# Nanobody variants against a mycobacterial cupin type-2 domain-containing protein

The target, a cupin type-2 domain-containing protein from Mycobacterium: MFVSNAREAEPFVAADLSEIRLLVDRATMGIASVSLAHATVAAGAETMWHRLDDTDEIYFVLSGRGLISVGDESRMVGRGDTVWIPAGTPQKIQNVGPGPLAFLCACGPAYVPECDQRVVP

The starting nanobody and first template, numbered sequentially: EVQLVESGGGLVQPGGSLTLSCAASGFTFSDYVMAWYRQAPGKKRELVAYINPLGVADYMKSVKGRFTISRDNAKNSVYLQMNSLRAEDTAVYYCAALPSDDPEEYWGQGTLVTVSS

Co-folded model of the target and the binder:
């Protein structure tokens, strides 16, 4: 059994400018089938357009208000909303609220840096 | 208790202008993201523009440069200035109030905009 706590995870700024805390990841736990991270986007900020090759991603919004773009579609999301982002599909999330936008990022298979490609629209 | 009342819709010729207004009550207006959506017959409802509590606004690509969203927190109102109207802008326009950290969305009844020669 493995237990982690987001408060104990070392935060870092990802390539898309979000603040990331790894909760369950391949490099630390050796798990290949799934990973989970906690992401924060500051007020007035947004992620860069990117796609995850060969990995589906799910966002689960914990707090704040976002405008999620997946391919050519965009939707407002807030606490409790779940977004499936199919593998290889361009994605971006903008923080449209006045406070932090926080969400969980699940990937299946587990996230590896090599799958994460910045895209130019 | 939450109420959003749109006004200002109507019939206008192509190239014309309209201003939509939305009067809000029953919540702390200054804390909400305010948005305009539209739904044309047979189409999905789509986001047109939003303005957050800090005054930051953005627009869907097809209306950028023609439409301007604004808010007046003292009057609990949000506006959509629509210029250079086209037939494809014909739709029912909805005001929406979006709490900053809650997925619930509050909606007005809608106001019809018809762009026809």
């Amino acid at each position: 059994m493995f237990v982690s706590n987001a408060r104990e995870a070392e935060p870092f700024v990802a390539a898309d400018l979000s603040e990331i805390r790894l909760l369950v990841d391949r490099a630390t736990m050796g798990i290949a089938s799934v990973s989970l991270a906690h992401a924060t986007v500051a007020a007035g900020a947004e992620t860069m357009w990117h796609r995850l090759d060969d990995t589906d991603e799910i966002y689960f919004v914990l707090s704040g208000r976002g405008l999620i773009s997946v391919g050519d579609e965009s939707r407002m999301v807030g606490r409790g909303d779940t977004v499936w982002i199919p593998a290889g599909t361009p994605q971006k999330i903008q923080n449209v609220g006045p406070g932090p936008l926080a969400f969980l990022c699940a990937c299946g298979p587990a996230y590896v840096p090599e799958c994460d490609q910045r895209v130019v629209p | 208790e939450v109420q959003l009342v749109e006004s200002g819709g109507g019939l206008v010729q192509p190239g014309g202008s309209l201003t939509l207004s939305c009067a809000a009550s029953g919540f702390t207006f200054s804390d909400y993201v305010m948005a305009w959506y539209r739904q044309a017959p047979g189409k999905k409802r789509e986001l047109v523009a939003y303005i957050n509590p800090l005054g930051v606004a953005d627009y869907m690509k097809s209306v950028k440069g023609r439409f301007t969203i604004s808010r007046d927190n003292a009057k609990n109102s949000v506006y959509l200035q629509m210029n250079s109207l086209r037939a494809e802008d014909t739709a029912v326009y909805y005001c929406a109030a979006l709490p900053s950290d809650d997925p619930e969305e509050y909606w007005g009844q809608g106001t019809l905009v018809t762009v026809s020669s």

All structures, and all gains, losses and unchanged outcomes described here, are computed rather than measured.

## Y50S/P53I

The CDR2 double mutant Y50S/P53I is predicted to bind far worse than the template. In the template, Y50 lies against target M76 and V96, and P53 against target P98. Serine removes the aromatic surface, while isoleucine replaces a rigid ring with a branched chain. The mutant cannot be placed reliably on the target, and the two effects are not separated.

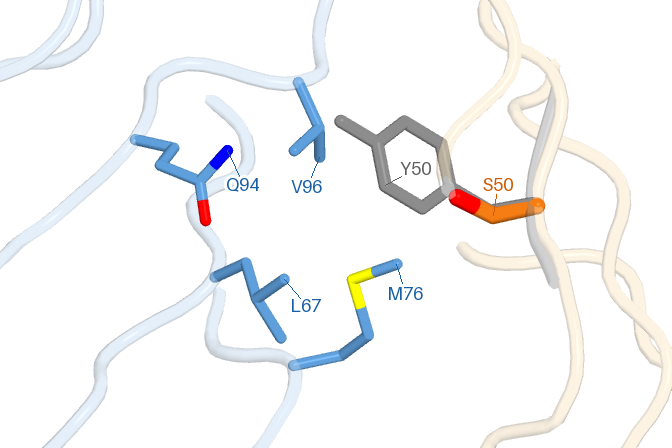
Y50S laid onto the template's pose near target M76, Q94 and V96, with the old side chain gray, the new one orange and target residues blue. Here and below, any dashes link polar atoms that lie close in one sampled model; the discussion ignores those that don't recur across predictions.

## S100G/D101N

With S100G/D101N in CDR3, computed binding goes down sharply. Template S100 makes a backbone-to-backbone hydrogen bond with target R65 and touches P98, while D101 meets target S63 and bonds to R79 through its own backbone. The new contacts are uncertain. Glycine may loosen the loop, and asparagine removes a negative charge near the target's arginines.

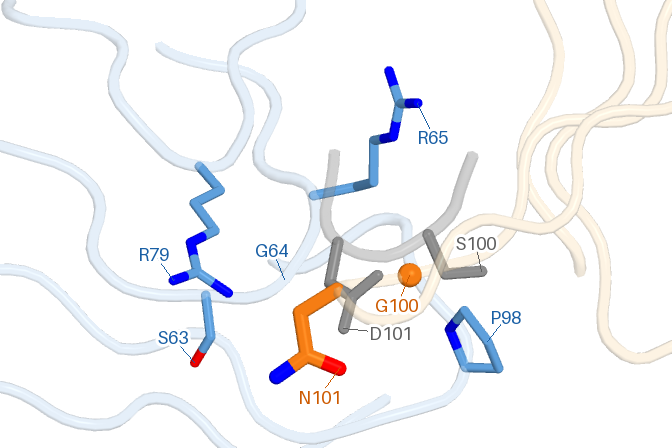
S100G/D101N beside target S63, R65, R79 and P98.

## D58T

The CDR2 replacement D58T is predicted to weaken binding. D58 only grazes target Q94, and the mutant has no dependable modelled position, so the contacts do not explain the loss.

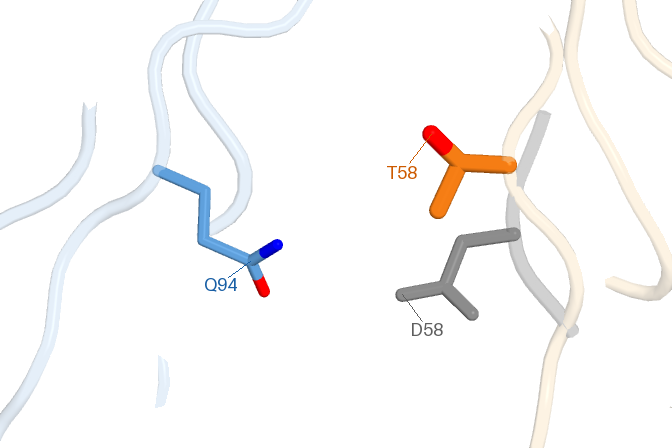
D58T beside target Q94.

## D101G

The D101G mutant is expected to be a weaker binder. Glycine deletes the side chain that rests on target S63, and its flexibility could unsettle the backbone bond to target R79. Both ideas are inferences, since the mutant's placement is uncertain.

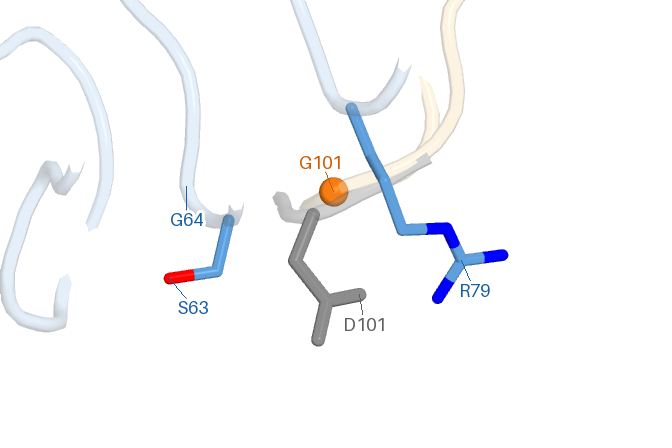
D101G with target S63, G64 and R79.

## Y50L

Y50L alone is predicted to diminish binding greatly. No reliable complex emerges once the tyrosine against target M76 and V96 is gone. Leucine is also hydrophobic, so this patch probably calls for something more, such as the reach of a flat ring or its hydroxyl.

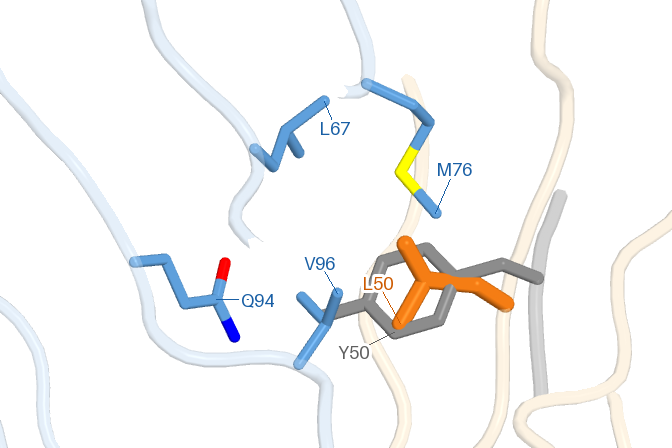
Y50L with target L67, M76, Q94 and V96.

## P53M

Computed binding goes down with P53M. The template's proline meets target P98 ring to ring, but where methionine would lie is unresolved. Proline may suit this position because it offers a compact nonpolar surface while restraining CDR2.

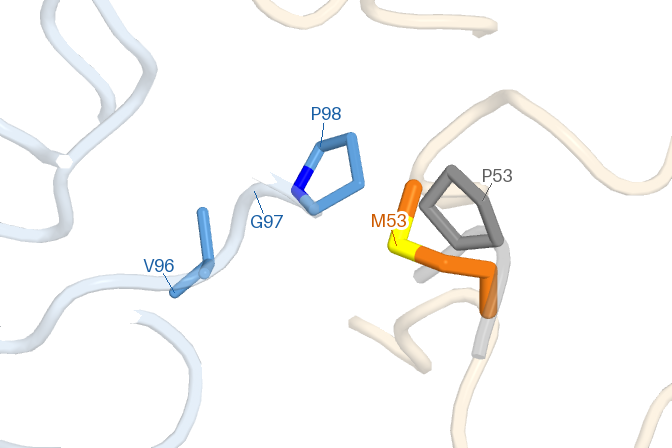
P53M near target V96, G97 and P98.

## D102Q

The CDR3 replacement D102Q leaves predicted binding about the same, and it is not kept. Glutamine retains the bond from its backbone to target R65 but gives up the salt bridge with target R79. That ion pair apparently contributes little net benefit.

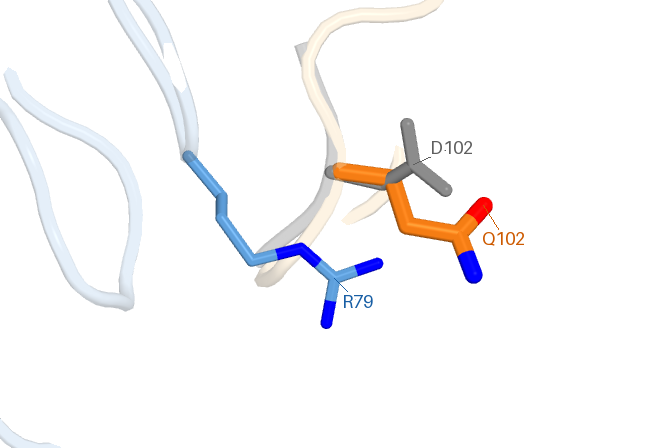
D102Q beside target R79.

## L98E

L98E, near the start of CDR3, is predicted to weaken binding severely. Leucine lies against target M76, and the mutant finds no convincing fit. A likely reason is the cost of stripping water from a carboxylate beside a nonpolar methionine.

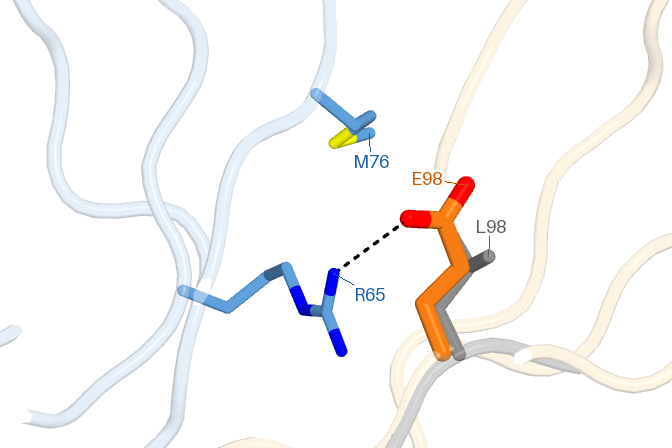
L98E with target R65 and M76.

## Y50F/L98R

The Y50F/L98R mutant is expected to be a much weaker binder. Both original residues touch target M76, and the new contacts cannot be assigned. Phenylalanine removes only a hydroxyl, whereas arginine brings a positive charge to a nonpolar contact near target R65. Either replacement could contribute.

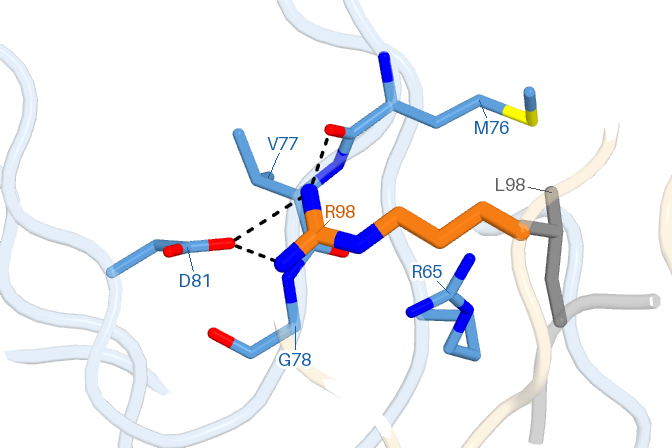
L98R with target R65, M76 and D81.

## L54Y/L98D

Computed binding falls steeply with L54Y/L98D. In the template, L54 of CDR2 rests on target P98, and L98 on target M76. The mutant's geometry is unresolved. The result fits a dislike of charge at binder position 98, although the bulkier Y54 may share the responsibility.

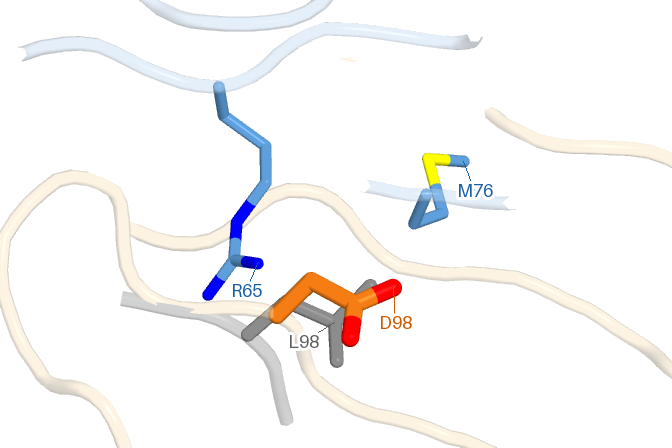
L98D with target R65 and M76.

## D101E

D101E is predicted to strengthen binding, and this mutant becomes the template. Glutamate keeps the contact with target S63 and adds a hydrogen bond to the backbone of target G64, while its own backbone now pairs with that of target R79. Nearby, binder P103 trades its contact with target R79 for one with D81. The extra methylene plausibly lets the same charged group reach a partner that aspartate misses.

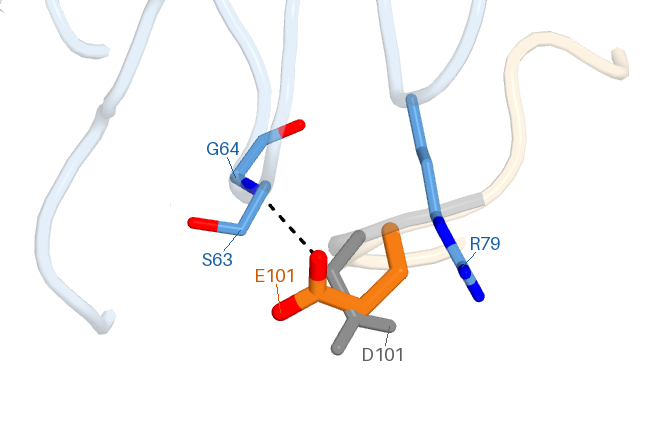
D101E with target S63, G64 and R79.

## G55D/E104D

The G55D/E104D mutant is predicted to bind better and is carried forward as the template, with E101 retained. Position 55 in CDR2 makes no lasting target contact as either glycine or aspartate. Position 104 in CDR3 bonds to target R65 through its backbone both before and after. These contacts do not account for the gain, and neither replacement can be credited alone.

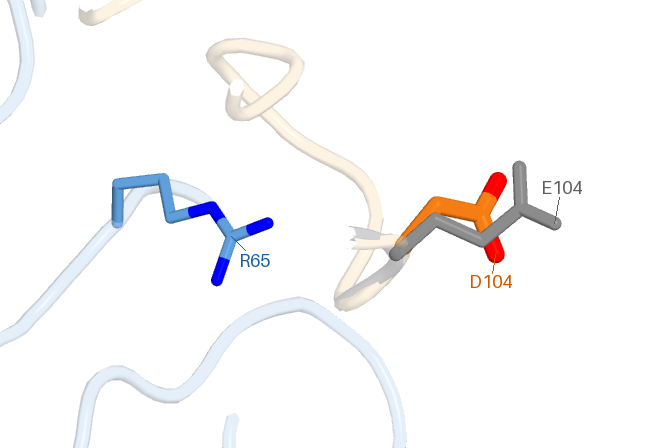
E104D beside target R65.

## P99N

The CDR3 replacement P99N is predicted to diminish binding. Asparagine preserves the backbone bond to target R65, but its neighbours suffer: binder S100 loses its backbone pairing with R65, and binder E101 loses its hydrogen bonds to target G64 and R79. A salt bridge gained between binder E105 and target R65 does not compensate. Proline probably holds the loop in a shape that aligns the neighbouring bonds.

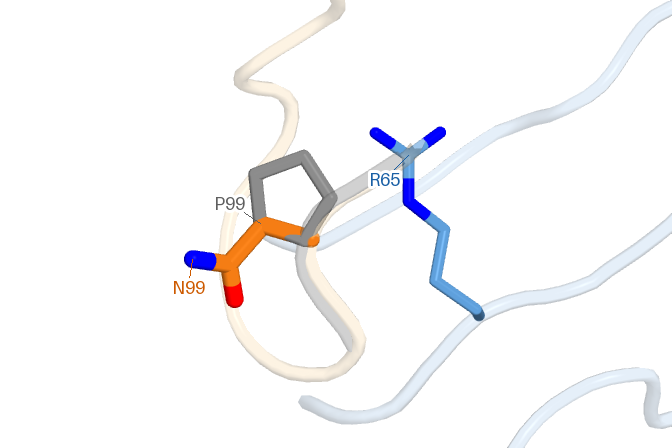
P99N beside target R65.

## Y50F/S100G

With Y50F/S100G, the nanobody is predicted to bind worse. In the current template, Y50 also hydrogen-bonds to target Q94. Phenylalanine still covers target M76 and V96 but cannot make that bond. G100 merely brushes target G64 and R65, without serine's backbone bond to R65 or contact with P98.

The bond from binder E101 to target G64 and the salt bridge from binder D102 to target R79 also disappear, although binder P103 regains contact with R79. The missing hydroxyl and a looser CDR3 are both plausible causes.

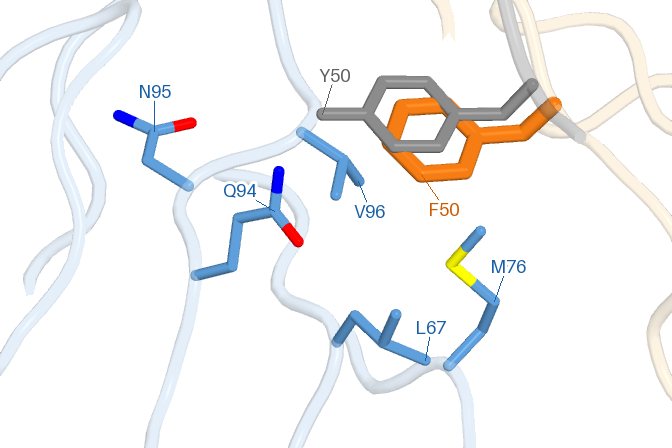
Y50F with target L67, M76, Q94 and V96.

## D58T/D102Y

D58T/D102Y is predicted to weaken binding. D58 hydrogen-bonds to target Q94 in this template, whereas threonine makes no persistent contact. Y102 keeps the backbone bond to target R65 and lies against target R79 in place of the salt bridge, while binder L98 loses touch with R65. Since D58T alone is unfavorable in the starting design, it may explain the decline, but the tyrosine's own effect is unknown.

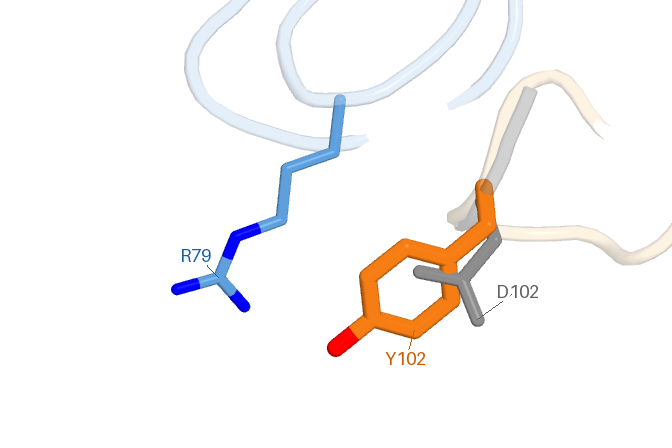
D102Y beside target R79.

## V33I/D102W

Computed binding goes up with V33I/D102W, which becomes the template. In CDR1, V33 only skims target V96 and G97, while the larger isoleucine settles against target R65 and V96. W102 keeps the backbone bond to R65 and exchanges the salt bridge for close contact with target R79, a pairing that suits an aromatic ring and an arginine.

Binder E101 regains contact with target S63. Meanwhile, target R65 loses its contact with binder L98 and its bonds to the backbones of binder S100 and P103. Fuller packing seems to outweigh these losses, though each replacement's share is unknown.

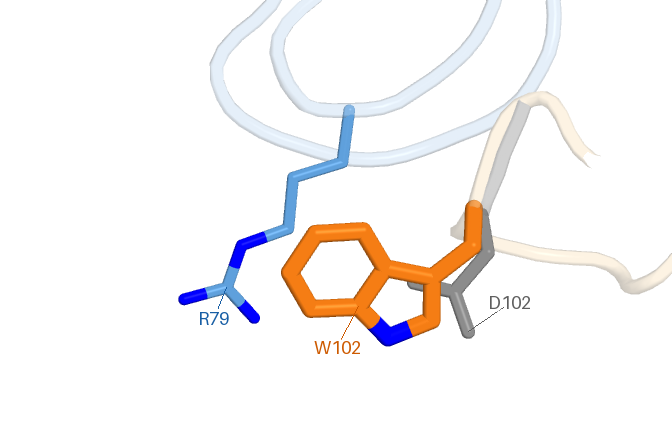
D102W beside target R79.

## Y50L/N52R

The CDR2 mutant Y50L/N52R is expected to be a far weaker binder. Template Y50 engages target M76, V96 and Q94, and N52 hydrogen-bonds to the backbone of target V96 and G97. The mutant yields no trustworthy arrangement. Y50L is very damaging by itself in the starting design, so any added cost of the long, charged arginine cannot be judged.

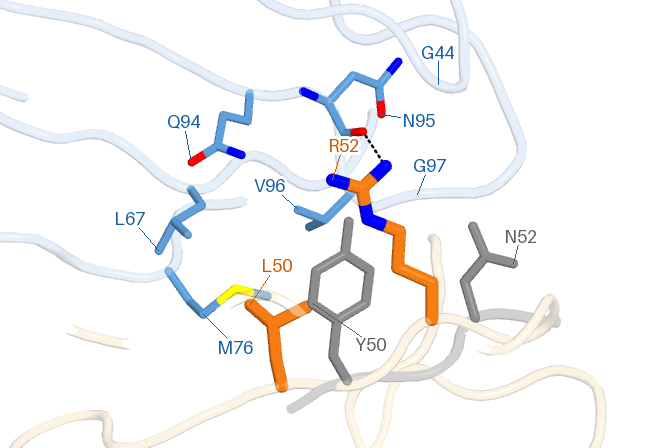
Y50L/N52R with target M76, Q94, V96 and G97.

## The final design

The best design carries V33I/G55D/D101E/D102W/E104D and is predicted to bind far better than the start. Its interface is modelled with moderate confidence.

Final sequence: EVQLVESGGGLVQPGGSLTLSCAASGFTFSDYIMAWYRQAPGKKRELVAYINPLDVADYMKSVKGRFTISRDNAKNSVYLQMNSLRAEDTAVYYCAALPSEWPDEYWGQGTLVTVSS

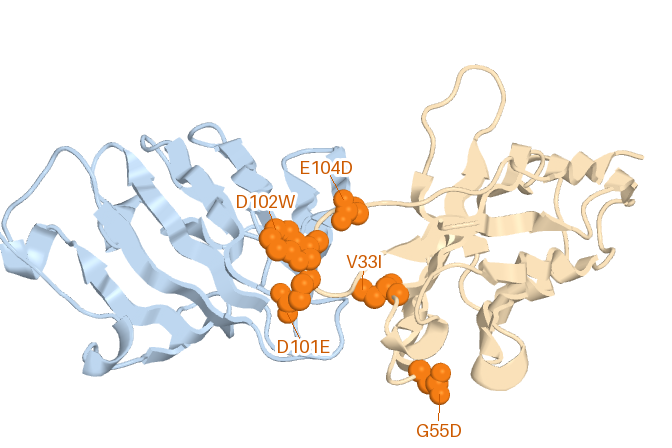
The whole final complex, with the target pale blue, the binder pale orange and side chains that differ from the start as orange spheres.

## What the predictions favor

The predictions favor nonpolar cover for target L67, M76, V96 and P98. The binder supplies it through framework L47, a tyrosine at 50, a proline at 53 and leucines at 54 and 98. Polar groups border this patch: binder Y50 and D58 bond to target Q94, binder N52 bonds to the target backbone, and framework K44 pairs with target E73. Binder positions 44 and 47 are never varied, and 52 and 54 never alone.

Around target R65 and R79, the favored CDR3 presents its backbone for hydrogen bonding, with proline at 99, serine at 100 and a glutamate at 101 long enough to reach target G64. Negative charge at binder position 102 appears dispensable. Tryptophan there is favored together with isoleucine at 33, and aspartates at 55 and 104 are likewise supported only as a pair.

The replacements to avoid, on these predictions, are those that remove the ring at 50, put a charge at 98, give up proline at 53 or 99, place threonine at 58, or introduce glycine at 101 and probably at 100.